Interviewer: How does a binder grip a surface where greasy side chains lie among charged ones? The target is a two-component response regulator from Methanobacterium, possibly just one domain of it.

Its sequence is: MDKKVLIVEDECITSLELENKLSSWGYTPVGIAVSGEQALEMARELKPDILIMDIRLRGDEDGVEVAWKILDEMEVSLIYITAHSTDYMMERAHETSPLAYFVKPFNDGELKLALEMVMKQDVRNGPGI

The starting minibinder is: SLSREERELLAAIESASSGRERIAHVARAIRRFLDDDDDDEASRYARLFLIRAAARFLSDDGVDDEDRDELLDSLVDFYEEQRRRRRRRRRRR

Designer: It has to cover nonpolar groups without stranding charges. The binder's third and fourth helices lie across target residues such as M90, H94, L113 and M117, with salt bridges to E75, K120 and R124. All structures and binding outcomes here are computed, not measured.

Interviewer: The first candidate makes the binder edits V76->Q, E80->S and R90->L. Do they improve predicted binding, or are they a liability?

Designer: V76 nestles among the target's M117, K120, Q121 and R124, while E80 pairs with target R124 and R90 with target D72. The set is a predicted liability, and no reliable bound arrangement emerges. Losing a nonpolar contact and two salt bridges could explain it, but the edits can't be separated.

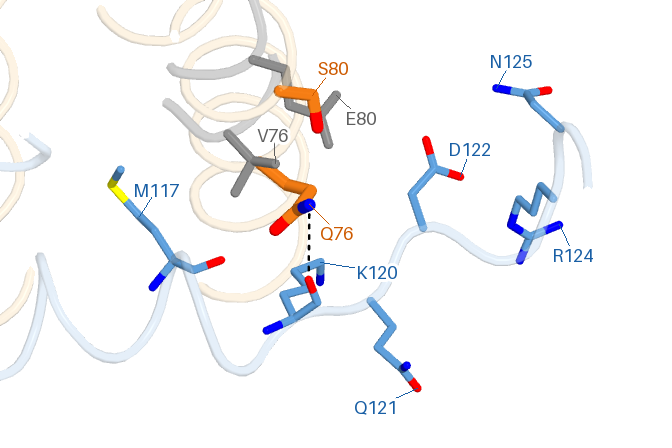
V76->Q and E80->S near M117, K120, Q121 and R124, with old side chains gray, new ones orange and target residues blue. Each close-up shows one of several predicted models, with close polar atoms joined by dashes; a bond that most other predictions lack is treated as absent in the text.

Interviewer: Does R86->F outperform the starting design?

Designer: R86 lies against the target's W68, L71, T96 and S97 and pairs with E75. Yes, the variant is predicted to outperform it, and becomes the best design so far. Phenylalanine keeps the contacts with W68, T96 and S97. A ring probably suits the tryptophan's neighborhood well enough to outweigh the lost salt bridge.

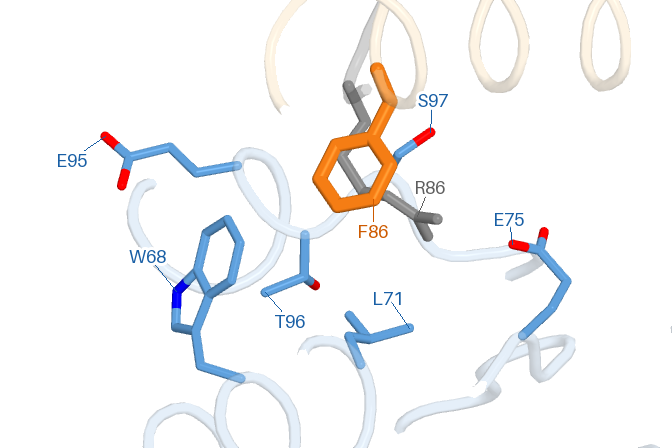
R86->F beside target W68, L71, T96 and S97.

Interviewer: Is R52->L expected to bind the target less well?

Designer: R52 only grazes the target's V103. Yes, weaker binding is predicted, so arginine stays. Leucine finds no lasting partner, and binder D73 loses a salt bridge to target R124, but the local contacts don't explain the drop.

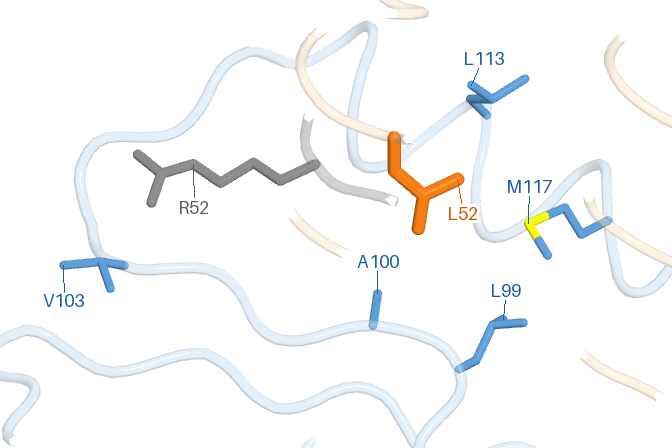
R52->L near target A100 and V103.

Interviewer: Is V76->W a help or a liability?

Designer: That valine sits amid the target's M117, K120, Q121 and R124. The edit is a large predicted liability, leaving no dependable pose. Tryptophan is probably too bulky for the space.

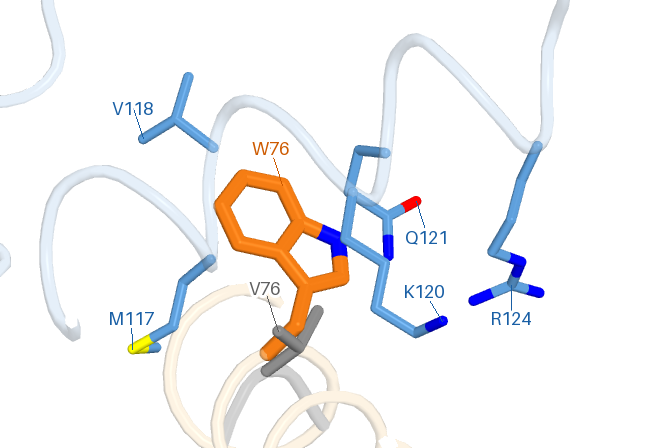
V76->W among target M117, K120, Q121 and R124.

Interviewer: Does a candidate with Y45->Q, L48->D and R90->E outperform the best design so far?

Designer: Y45 touches the target's D87 and M90, L48 touches M90 and Y101, and R90 meets L71 and pairs with D72. No, they perform alike in prediction, and the edits aren't kept. Q45 rests on target H94, D48 hydrogen-bonds to it, and E90 meets W68. These new contacts may offset the lost ones.

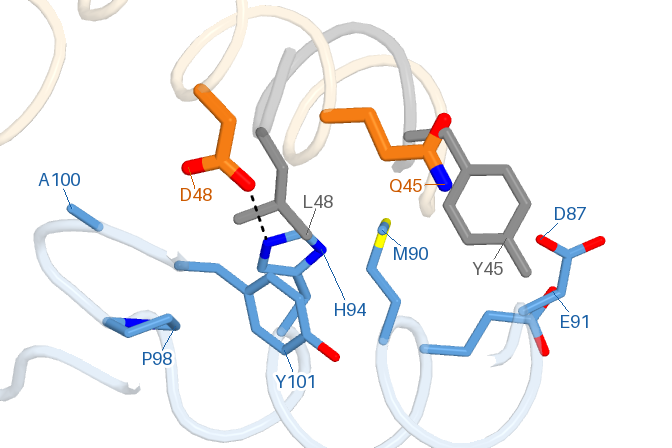
L48->D and Y45->Q near target M90, H94 and Y101.

Interviewer: Would one expect R87->Y to bind less well?

Designer: R87 forms a salt bridge with the target's E75. Yes, weaker binding is predicted, and the binder's placement becomes uncertain. Tyrosine can't supply the positive charge that this glutamate seems to favor.

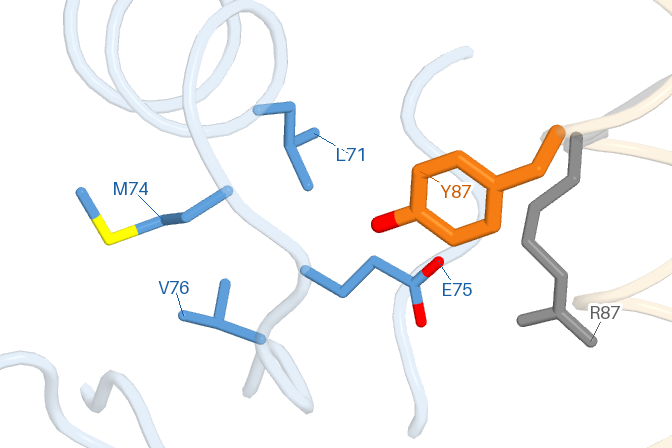
R87->Y near target L71 and E75.

Interviewer: Do L72->K, R87->H and R90->I together improve predicted binding?

Designer: L72 rests on the target's E116, M117 and K120, and the arginines pair with target E75 and D72. The combination is a predicted liability, with no trustworthy complex. It removes two salt bridges and puts a positive charge near target K120, any of which might hurt.

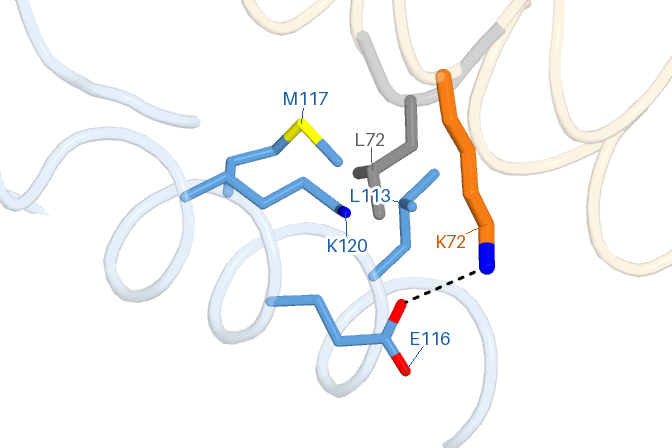
L72->K near target E116, M117 and K120.

Interviewer: Does A55->L outperform the best design so far?

Designer: A55 touches the target's E110 and L113. Yes, it is predicted to bind better, and it is carried forward. Leucine reaches L113 and A114, probably filling nonpolar space that alanine leaves open. Binder R52 also gains a hydrogen bond to the backbone of target Y101.

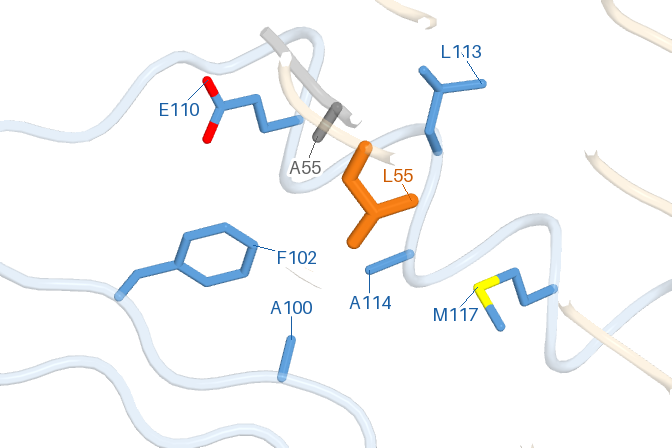
A55->L beside target E110, L113 and A114.

Interviewer: Is a candidate with Y45->F, L55->F and D69->A expected to bind less well?

Designer: Y45 lies on the target's M90 and H94, L55 on L113 and A114, and D69 just brushes K120. Yes, weaker binding is predicted, so the set is dropped. F55 reaches further, to target A100, F102 and M117, but F45 leaves H94 and binder R52 loses its backbone hydrogen bond. The larger ring may displace its neighbors, though no edit is isolated.

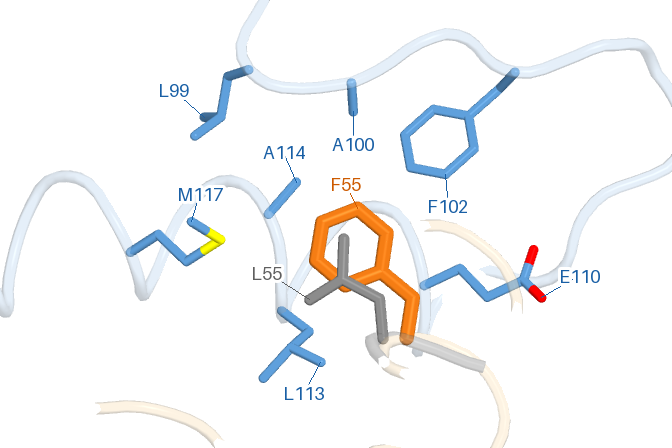
L55->F among target A100, F102, L113, A114 and M117.

Interviewer: On the current design, does R52->L help or hinder?

Designer: R52 now hydrogen-bonds to the backbone of target Y101, touches F102 and pairs with E110. The edit is predicted to hinder binding. Leucine meets A100 and Y101, which apparently doesn't repay the polar bonds lost in this setting.

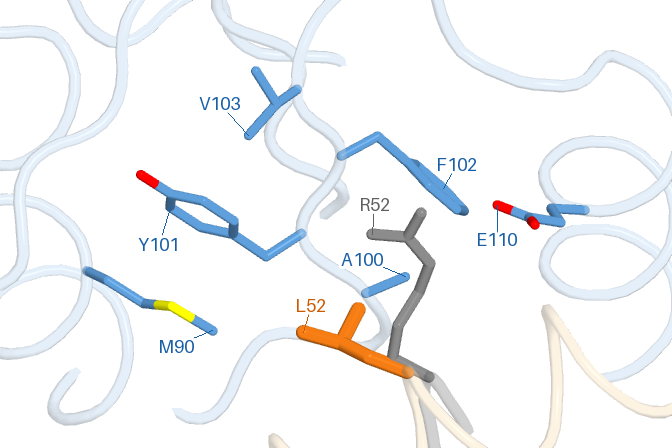
R52->L near target A100, Y101, F102 and E110.

Interviewer: Does S59->A outperform the best design so far?

Designer: S59 sits against the target's G109 and E110. No, their predicted binding is alike, so serine stays. Alanine makes the same contacts, suggesting that the hydroxyl adds little.

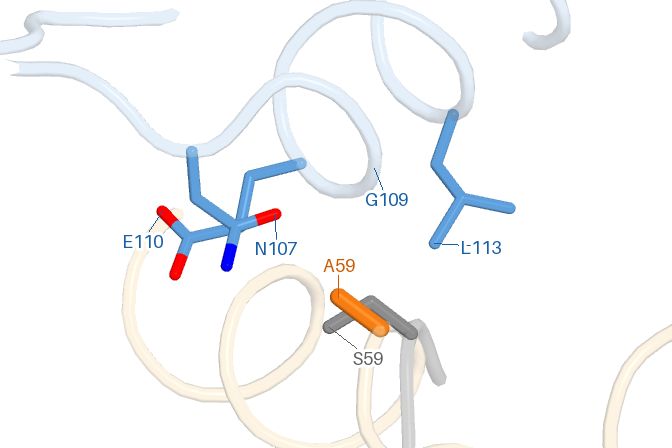
S59->A beside target G109 and E110.

Interviewer: Would one expect R93->Y to bind less well?

Designer: R93, the binder's terminal residue, has no lasting contact with the target. No, comparable binding is expected, and the edit isn't adopted. Tyrosine finds no partner either.

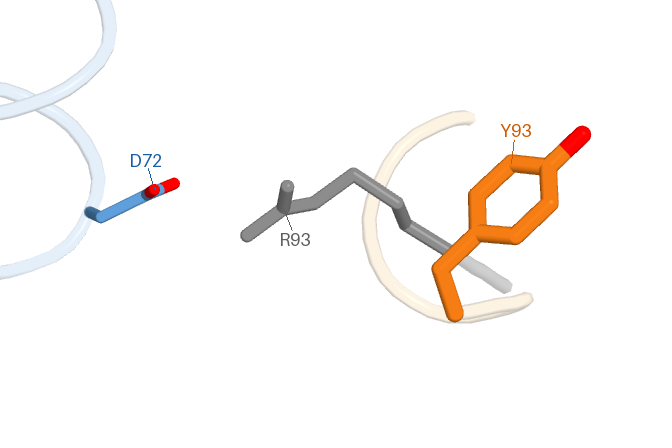
R93->Y with target D72.

Interviewer: Are Y79->H and F86->I an improvement or a liability?

Designer: Y79 spans the target's L99, M117 and Q121, and F86 covers W68, T96 and S97. They are a large predicted liability. I86 retains those partners, whereas H79 keeps only L99. That points toward the smaller, more polar histidine, though losing the ring at 86 may also matter.

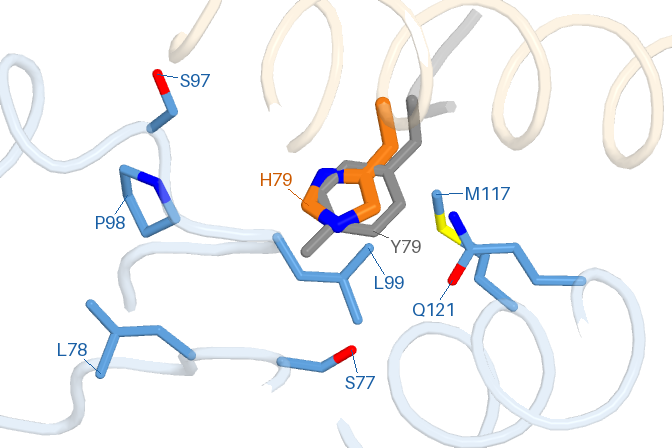
Y79->H near target L99, M117 and Q121.

Interviewer: Does R44->Y outperform the best design so far?

Designer: R44 only skims the target's H94 and E95. No, it is predicted to underperform. Tyrosine settles on H94, but binder Y79 loses target M117 and binder R52 loses its backbone hydrogen bond. The local gain may cost a better fit elsewhere.

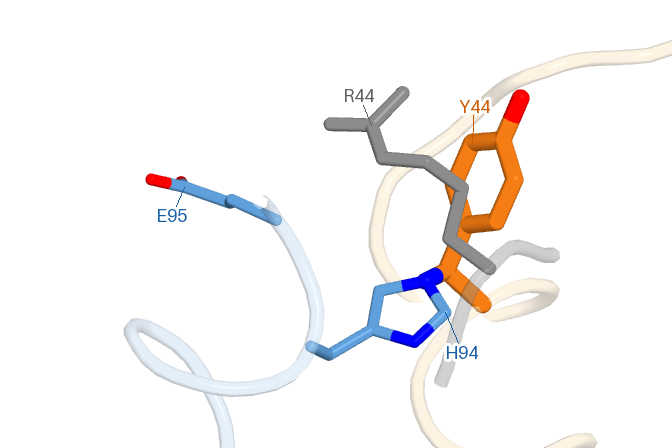
R44->Y beside target H94 and E95.

Interviewer: Is the variant with L48->F and R83->Q expected to bind less well?

Designer: L48 touches the target's H94, P98, A100 and Y101, and R83 pairs with E75. No, much better binding is predicted, and both edits are carried forward. F48 spans target M90, H94, P98 and Y101, while Q83 hydrogen-bonds to S97. A ring plausibly suits that partly aromatic patch, and an amide the polar loop, but they share the credit. Binder R52 gives up its polar bonds and simply leans on target Y101.

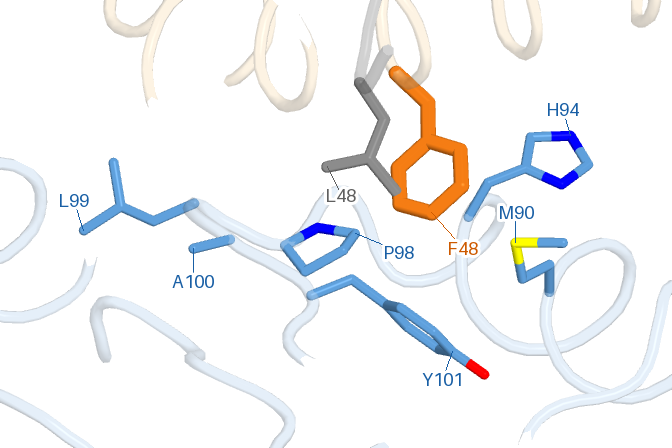
L48->F among target M90, H94, P98 and Y101.

Interviewer: With those in place, is R52->L a benefit or a liability?

Designer: Here R52 touches only the target's Y101. The prediction is neutral, and arginine stays. Leucine meets A100 and Y101, perhaps an even trade for that contact. The same edit can carry different costs as its surroundings change.

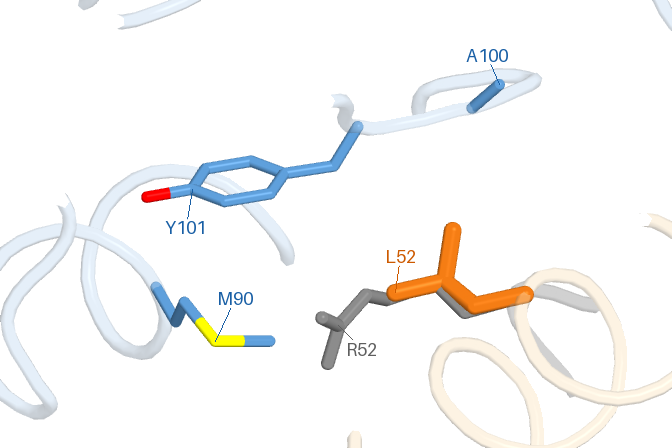
R52->L near target M90, A100 and Y101.

Interviewer: Does a candidate with I30->S, L58->A and D69->E outperform the best design so far?

Designer: I30 has no steady target partner, L58 rests on target L113, and D69 brushes K120. No, it is predicted to underperform badly. E69 gains a salt bridge to K120, but A58 hardly reaches L113. Serine at 30 might also loosen the binder's own fold, though the cause isn't isolated.

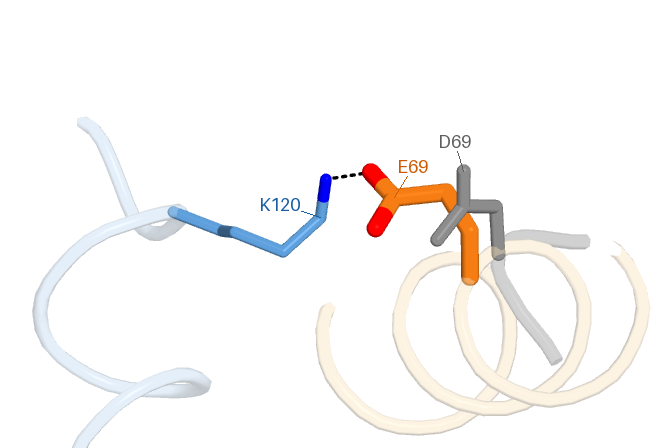
D69->E beside target K120.

Interviewer: Are L50->I, A54->G and S59->A expected to weaken binding?

Designer: L50 and A54 make no lasting target contact, and S59 touches target G109 and E110. No, better binding is expected, and all three are kept. The edited positions gain no partners, but binder Q82 now hydrogen-bonds to target S97 and the P98 backbone, and binder Y79 meets Q121. S59->A alone is neutral on an earlier design, so the other edits may shift the helices subtly. That remains an inference.

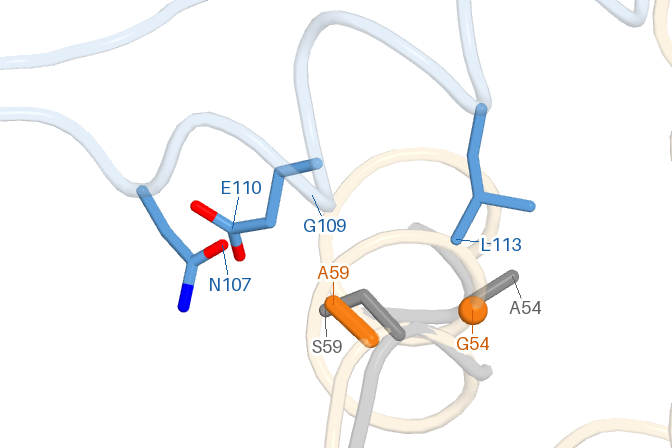
S59->A and A54->G near target G109, E110 and L113.

Interviewer: Which design is best overall?

Designer: That one, carrying L48->F, L50->I, A54->G, A55->L, S59->A, R83->Q and R86->F. It is predicted to bind far better than the start, with a confidently modelled interface.

Its sequence is: SLSREERELLAAIESASSGRERIAHVARAIRRFLDDDDDDEASRYARFFIIRAGLRFLADDGVDDEDRDELLDSLVDFYEEQQRRFRRRRRRR

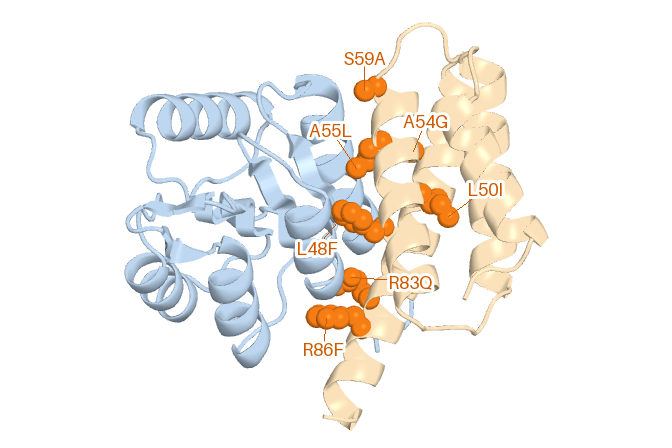
The final complex, with the target pale blue, the binder pale orange and side chains that differ from the start as orange spheres.

Interviewer: What does this target want from a binder?

Designer: The predictions favor nonpolar side chains sized to each patch: phenylalanine at binder position 86 against target W68, leucine at 55 against L113 and A114, and compact valine at 76 beside M117. With support only from combined edits, they also favor phenylalanine at 48 near target H94 and Y101, tyrosine at 79 across L99 and M117, and glutamine at 83 beside S97.

Around those, they favor matched charges, most clearly binder R87 with target E75. The modelled interface also pairs binder D73 and D77 with target K120 and R124. The predictions disfavor great bulk at 76, tyrosine at 44 or 87, and probably stripping nonpolar side chains from the binder's second and third helices. An extra contact or salt bridge is no gain if the surrounding fit suffers.